# Designing a nanobody against a START-like domain protein

The starting design is a nanobody that sets all three binding loops, CDR1 to CDR3, against a START-like domain-containing protein from Bacteroidales. Structures and outcomes alike are computed, so every effect on binding is a prediction.

Target: MTKEKFHIEYDMRNTPVAMLWSYISTAYGLKEWFADNARQTGKEVVLDWNGVEQTVQIVAIRTDKFVRYHWAEENDKSYFELRISQSELTDGTMLTVTDFAEPDDVEEAKDLWNYQIETLQRILGCV

Starting design: EVQLVESGGGLVQAGGSLRLSCVASGIGSILLVAAWYRQPPGNERDWVATIVGTLKTYADSVKGRFTVSRDNAKNTLYLQMNSLEPEDTATYYCWDIQRNIWGQGTLVTVSS

Folding the sequences together gives this model.
């Protein structure tokens, strides 16, 4: 199984780092944009859509910098990562998504991230 | 207002293949969280496969034979069914989990 690593950068405008961090790194934040509901126990976050649950595991985390999640159902070492940084041009907040997908699925995966991040941007008032 | 329409069912001999489609109409957005279920004659609906973003999960009975996929440009969910067995005979339904909408189903009959 060969997956391709890819990155997408999003302009989060003037969103405070701590606010963005709370939305990407906690179940309370993730349930606002990434899933319909979420709960956390230790390093596991259970995501829920109409009673259908999927678990992500936090595999690396650095407060206000990045969080890396692994889908518990995946048997490989793939992950997705949400990383906060500063824009060189505006000093505004940037969010970088890193993910893995089979080559034929990369464009679909990017479309899905665009859709979900657009929801997050709307919540944060940066659209 | 939002509807899901399954197609691609039919009669096929054991060992054969079919590809089912589930087209979302009236939806301007991606089918982010969706599933395939099937209802064998005289039985309850059984889970077949789920797709959450790009994460794909399968029932043990279909693992390795069925593949779920998505075409976002067409608002379509697919189920590729290979190495079909008579036990796969059922009406197949797609489910938009996030919106809680079911299609009307497409019948698959696998003859021995």
């Amino acid at each position: 199984m060969t997956k391709e690593k890819f990155h997408i950068e999003y302009d989060m405008r003037n969103t405070p780092v701590a606010m963005l961090w709370s939305y990407i790194s906690t179940a309370y934040g993730l349930k606002e944009w990434f899933a319909d509901n979420a709960r956390q126990t230790g390093k596991e976050v259970v995501l829920d859509w109409n009673g259908v649950e999927q678990t992500v595991q936090i595999v690396a985390i650095r407060t206000d910098k990045f969080v890396r999640y692994h889908w518990a159902e995946e048997n490989d070492k793939s992950y997705f990562e949400l990383r906060i940084s500063q824009s060189e041009l505006t000093d505004g907040t940037m969010l970088t998504v890193t993910d893995f997908a089979e080559p034929d699925d990369v464009e679909e995966a990017k479309d899905l991230w665009n859709y979900q991040i657009e929801t997050l941007q709307r919540i944060l008032g940066c659209v | 207002e939002v509807q899901l329409v399954e197609s691609g069912g039919g009669l096929v001999q054991a060992g054969g293949s079919l590809r089912l489609s589930c087209v979302a109409s009236g939806i301007g957005s991606i089918l982010l969280v969706a599933a395939w279920y099937r209802q064998p004659p005289g039985n309850e609906r059984d889970w077949v496969a789920t797709i959450v973003g790009t994460l794909k999960t399968y029932a043990d009975s279909v693992k390795g034979r069925f593949t779920v996929s998505r075409d976002n440009a067409k608002n379509t969910l697919y189920l590729q069914m290979n190495s079909l067995e008579p036990e796969d005979t059922a009406t197949y339904y797609c489910w938009d989990i996030q919106r809680n909408i079911w299609g009307q189903g497409t019948l698959v009959t696998v003859s021995s």

Numbering is sequential along each chain, not by an antibody scheme. CDR1 lies on a target helix bearing Leu112, Tyr115 and Gln116. CDR2 spans the target's Trp49, Trp71 and acidic edge, while CDR3 meets target residues Trp49, Asn50 and Val52. Each round mutates the baseline, the best nanobody so far.

## The three loops and the target helix

Round 1. Would you expect isoleucine 30 to leucine, glycine 53 to methionine and asparagine 100 to aspartate to loosen the binder's hold?

Result: No, the predicted hold tightens, and all three enter the baseline. In CDR2, Met53 reaches target Phe34, Trp49, Trp71 and Gln116, a largely aromatic pocket that glycine leaves empty. Leu30 keeps isoleucine's contacts, and Asp100 in CDR3 hydrogen-bonds to target Asn50. Filling the pocket plausibly helps, but no mutation is tested alone.

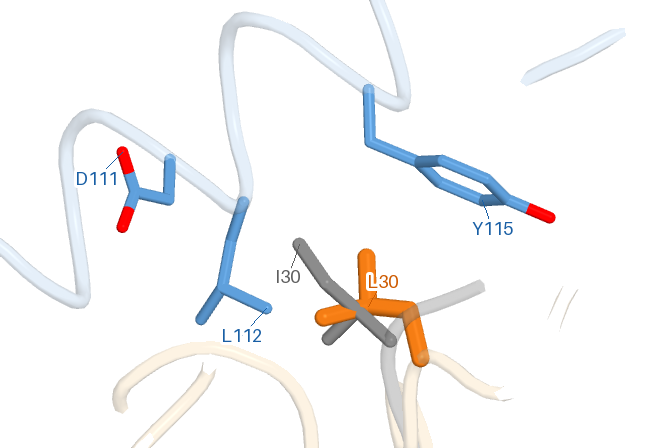
Isoleucine 30 to leucine beside target Asp111, Leu112 and Tyr115, with the old side chain gray, the new one orange and the target blue. Here and below, any dashes link polar atoms that lie close in one sampled model; a bond that most other predictions lack is treated as absent in the text.

Round 2. Does the variant with leucine 32 to threonine, valine 33 to tryptophan and methionine 53 to isoleucine lose affinity?

Result: Yes, predicted affinity falls. Ile53 keeps target Phe34 and gains Trp113 but gives up Trp49, Trp71 and Gln116. In CDR1, Thr32 trades target Gln116 for Tyr115, and Trp33 spreads onto the helix. The shorter, branched isoleucine may fit the pocket less well.

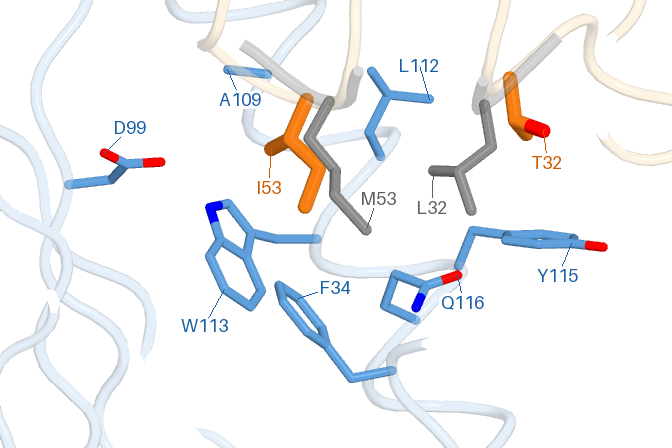
Methionine 53 to isoleucine and leucine 32 to threonine near target Phe34, Leu112, Trp113 and Tyr115.

Round 3. Which way does binding move with threonine 54 to arginine and arginine 99 to glutamine?

Result: Downward, as modelled. Arg54 forms a salt bridge with target Asp99, but the binder's Lys56 loses its own with target Asp105, and CDR1 sheds some helix contacts. Gln99 makes no lasting contact, where arginine only grazes the target. The long Arg54 may unsettle its neighbours.

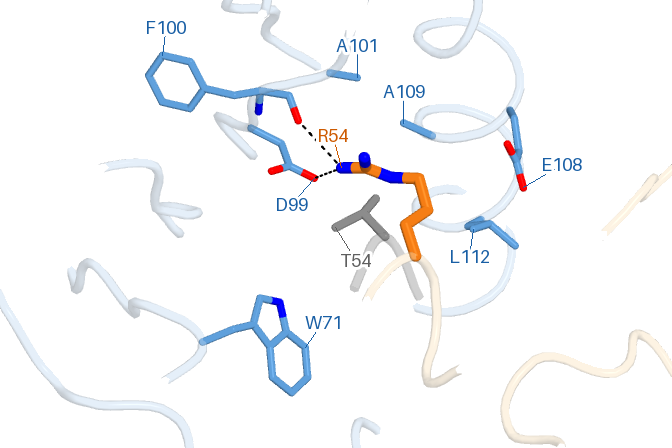
Threonine 54 to arginine near target Asp99, Phe100, Ala109 and Leu112.

Round 4. Up, down or flat: how does leucine 30 to phenylalanine affect binding?

Result: Predicted binding is about flat, so leucine stays. Both side chains rest on target Leu112 and Tyr115, and the larger ring finds no new partner.

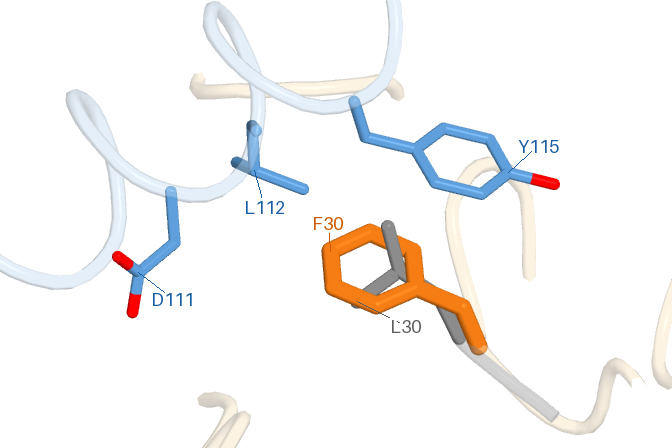
Leucine 30 to phenylalanine beside target Asp111, Leu112 and Tyr115.

## CDR2 and the aromatic pocket

Round 5. Would you expect methionine 53 to tyrosine to loosen the hold?

Result: No, the modelled hold tightens, and Tyr53 joins the baseline. Its ring keeps methionine's four packing partners, and it adds hydrogen bonds to target Gln116 and the backbone of Phe34. Tyrosine appears to suit a pocket with aromatic walls and polar groups within reach.

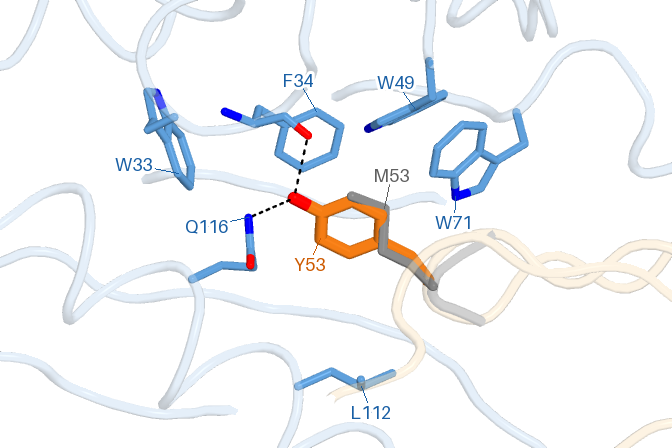
Methionine 53 to tyrosine among target Phe34, Trp49, Trp71 and Gln116.

Round 6. Does the variant with leucine 32 to methionine and tyrosine 53 to glycine lose affinity?

Result: Yes, computed affinity drops. Met32 adds target Tyr115 to leucine's contacts, but Gly53 surrenders the ring's packing and both hydrogen bonds. The emptied pocket is the likelier cause.

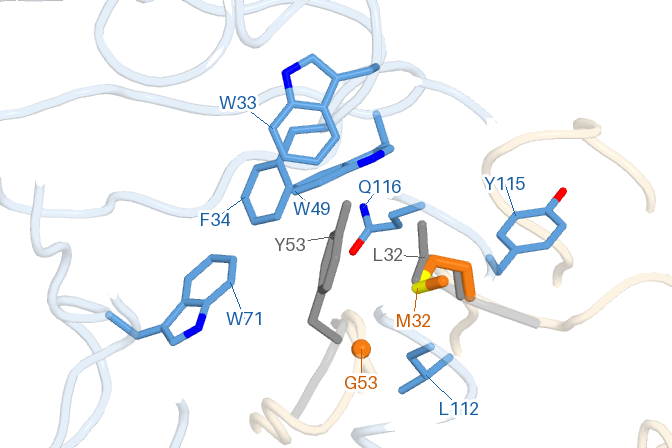
Tyrosine 53 to glycine and leucine 32 to methionine near target Phe34, Trp71, Tyr115 and Gln116.

Round 7. In which direction does leucine 55 to isoleucine shift binding?

Result: Neither way appreciably, by prediction, and leucine is kept. Ile55 still covers target Trp71 and Glu74, exchanging Gln54 for Glu73. This spot seems to accept either branched hydrocarbon.

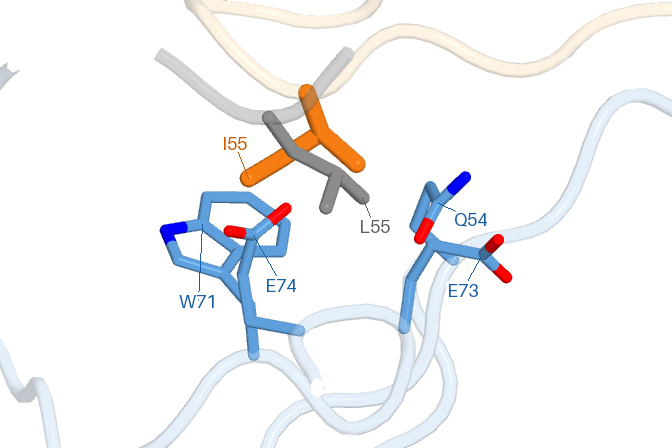
Leucine 55 to isoleucine against target Gln54, Trp71, Glu73 and Glu74.

Round 8. Is binding up, down or flat with tyrosine 53 to aspartate and leucine 55 to methionine?

Result: Sharply down in the prediction. Met55 retains leucine's partners and adds target Glu73, whereas Asp53 only brushes the pocket and loses both hydrogen bonds. A short, charged group probably suits these aromatic walls poorly, though methionine may share the blame.

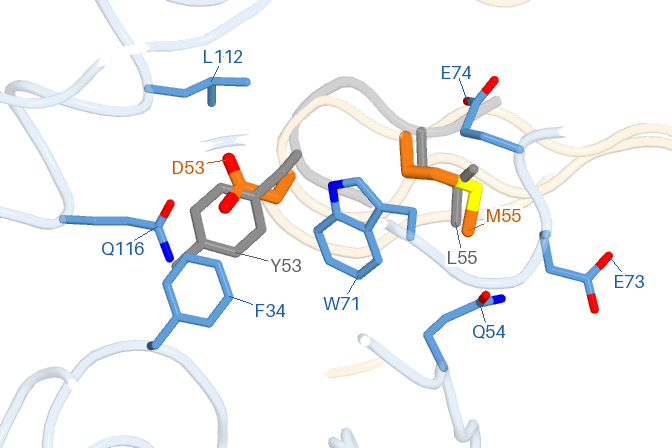
Tyrosine 53 to aspartate and leucine 55 to methionine near target Phe34, Trp71, Glu73 and Gln116.

Round 9. Would you expect glycine 28 to asparagine and tyrosine 53 to asparagine to weaken the hold?

Result: Yes, the predicted hold loosens. Asn53 preserves the hydrogen bond to target Gln116 but loses the backbone bond and all the packing. In CDR1, Asn28 lacks even glycine's faint touch on target Tyr115. One polar link seems a poor substitute for a filled pocket.

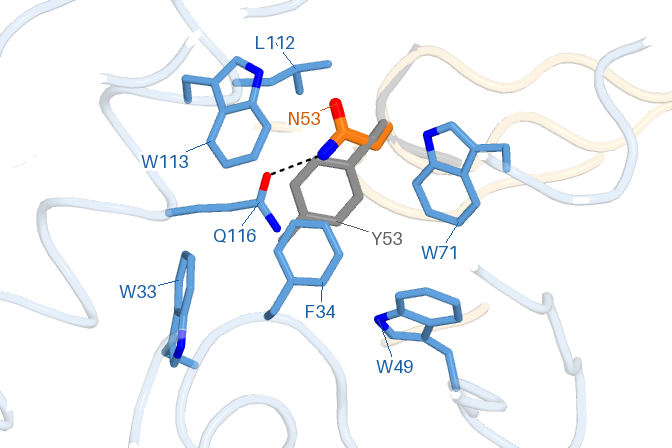
Tyrosine 53 to asparagine among target Phe34, Trp49, Trp71 and Gln116.

Round 10. Does the tyrosine 53 to tryptophan variant lose affinity?

Result: Yes, modelled affinity declines. Trp53 packs broadly, gaining target Leu112 and Trp113 while leaving Trp49, but makes neither hydrogen bond. The binder's Leu32, Val52 and Thr57 each lose a contact too. Extra bulk apparently cannot replace tyrosine's fit and hydroxyl.

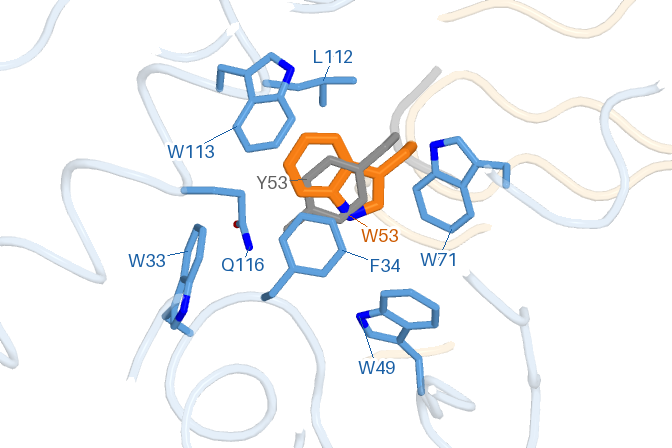
Tyrosine 53 to tryptophan among target Phe34, Trp71, Leu112, Trp113 and Gln116.

## CDR2 and the acidic edge

Round 11. Which way does binding go with glycine 28 to proline, threonine 54 to arginine and leucine 55 to proline?

Result: Steeply downward, as computed. Arg54 again pairs with target Asp99, and again the binder's Lys56 parts from target Asp105. Pro55 keeps only target Trp71, and Pro28 has no lasting contact. The prolines may also distort their loops, but the three effects cannot be separated.

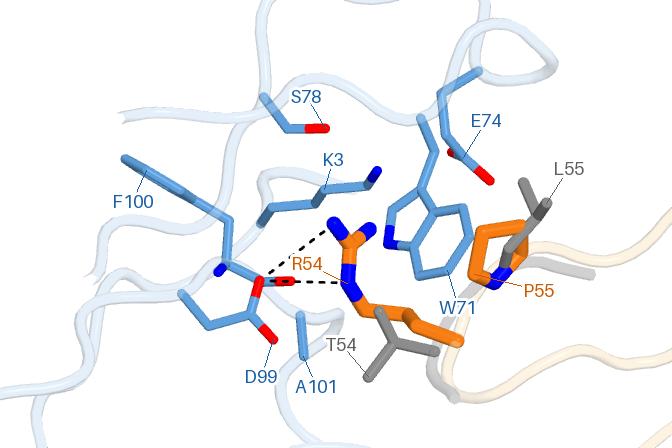
Threonine 54 to arginine and leucine 55 to proline near target Trp71, Glu74, Asp99 and Phe100.

Round 12. Up, down or flat: what does threonine 54 to serine do to binding?

Result: Essentially flat in the prediction, so threonine remains. Serine only skims target Ala109, against which threonine packs, suggesting that this contact contributes little.

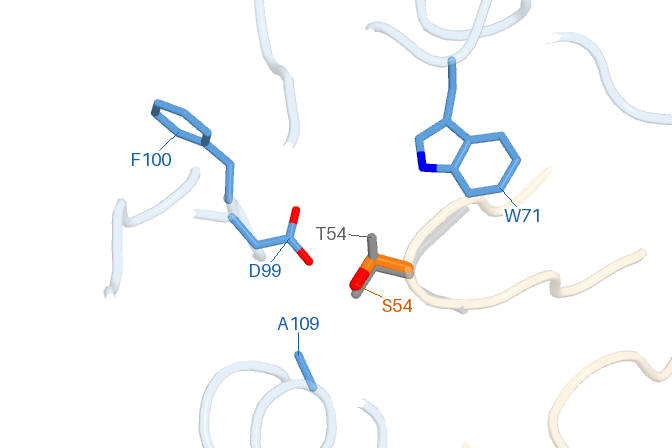
Threonine 54 to serine near target Trp71, Asp99, Phe100 and Ala109.

## CDR1, CDR3 and the pocket's surroundings

Round 13. Would you expect leucine 30 to glycine to loosen the hold?

Result: No, the predicted hold is about the same, and the baseline stands. Gly30 lets go of target Leu112 and Tyr115, while the binder's Tyr53 picks up target Leu112 and Trp113. Either that compensates or position 30 carries little of the interface.

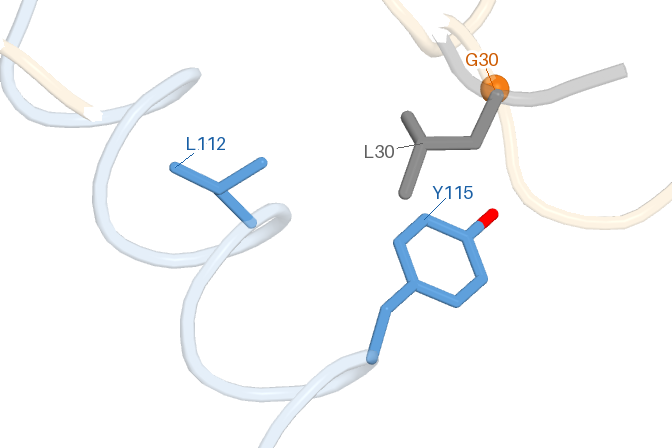
Leucine 30 to glycine beside target Leu112 and Tyr115.

Round 14. Does the variant with leucine 31 to phenylalanine and arginine 99 to aspartate lose affinity?

Result: No, it gains predicted affinity, and both mutations are carried forward. Neither old side chain has a lasting contact, nor does Phe31, and the binder's new Asp99 merely grazes target Asn50. Elsewhere, the binder's Thr54 gains a hydrogen bond to target Asp99, its Gln98 trades one with target Asp36 for one with Asn50, and its Tyr53 exchanges target Trp49 for Trp113. Direct contacts do not explain the gain, which may come from subtly reshaped loops.

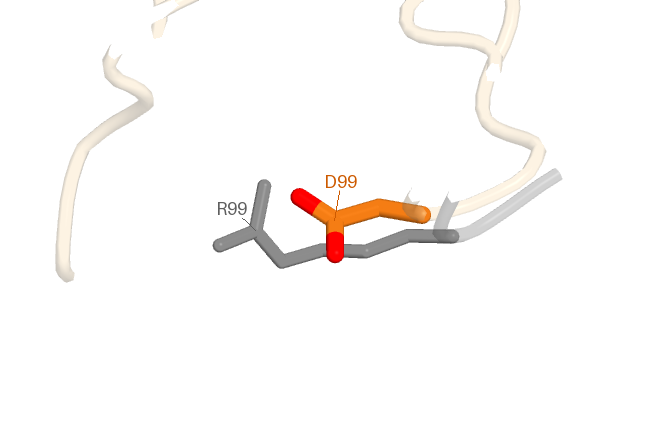
Arginine 99 to aspartate, with no target residue near enough to be drawn.

Round 15. Where does binding head with leucine 30 to histidine, leucine 55 to tyrosine and lysine 56 to leucine?

Result: Downward, by prediction. His30 loses target Leu112, Tyr55 loses target Gln54, and Leu56 cannot make lysine's salt bridge with target Asp105. Since position 30 tolerates even glycine, the CDR2 mutations are the likelier culprits.

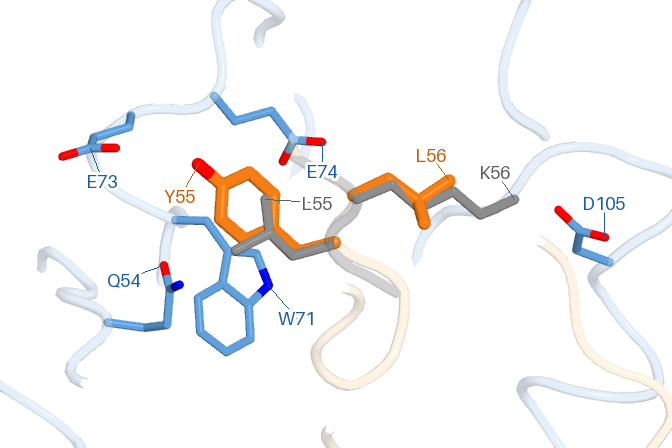
Leucine 55 to tyrosine and lysine 56 to leucine near target Trp71, Glu73, Glu74 and Asp105.

Round 16. Is binding up, down or flat with leucine 32 to valine, tyrosine 53 to phenylalanine and leucine 55 to methionine?

Result: Far down, as modelled. Phe53 still fills the pocket but, lacking a hydroxyl, forms neither hydrogen bond. Val32 trades target Gln116 for Tyr115, and Met55 keeps leucine's partners. The missing hydroxyl is a natural suspect, although Met55 also features in round 8's steep fall and is never tested alone.

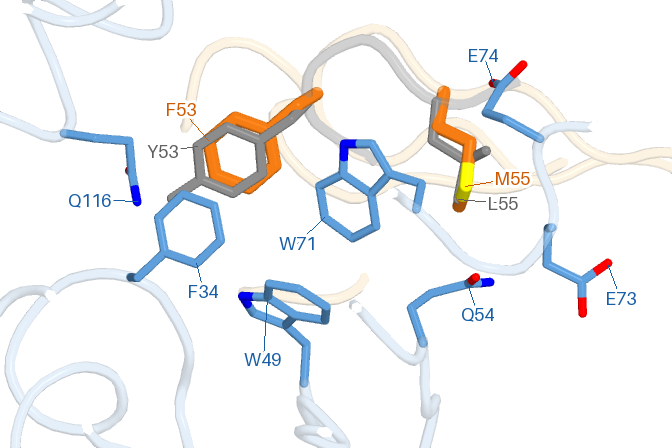
Tyrosine 53 to phenylalanine and leucine 55 to methionine near target Phe34, Trp49, Trp71 and Gln116.

## The whole interface

The best design comes from round 14 and carries Leu30, Phe31, Tyr53, Asp99 and Asp100. It is predicted to bind far better than the start, with a confidently modelled interface.

Final design: EVQLVESGGGLVQAGGSLRLSCVASGIGSLFLVAAWYRQPPGNERDWVATIVYTLKTYADSVKGRFTVSRDNAKNTLYLQMNSLEPEDTATYYCWDIQDDIWGQGTLVTVSS

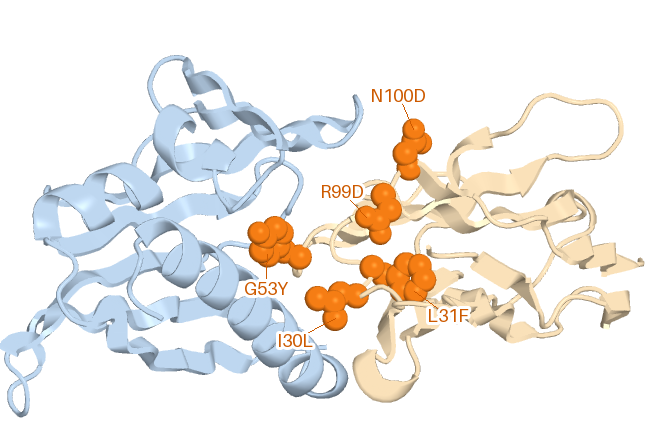
The final complex, with the target pale blue, the binder pale orange and side chains that differ from the start as orange spheres.

What does this target want from a binder? Above all, the predictions favor tyrosine at 53, packed among the target's aromatic residues and hydrogen-bonded to its Gln116 and Phe34 backbone. Around that anchor they favor a small threonine or serine at 54, leucine or isoleucine at 55 over target Trp71, and lysine at 56 facing target Asp105.

Leucine at 32 on the helix seems worth keeping, though it is only ever changed alongside position 53. The binder's Val33, Val52 and Ile97 cover target Trp49 with hydrophobic side chains. Phe31 and the aspartates at 99 and 100 are favored only as parts of combinations, while position 30 is forgiving.

The predictions argue against emptying the pocket, placing a charge in it or exchanging tyrosine for another ring. They also disfavor the variants with arginine at 54 or with proline or methionine at 55, although none of those mutations is isolated.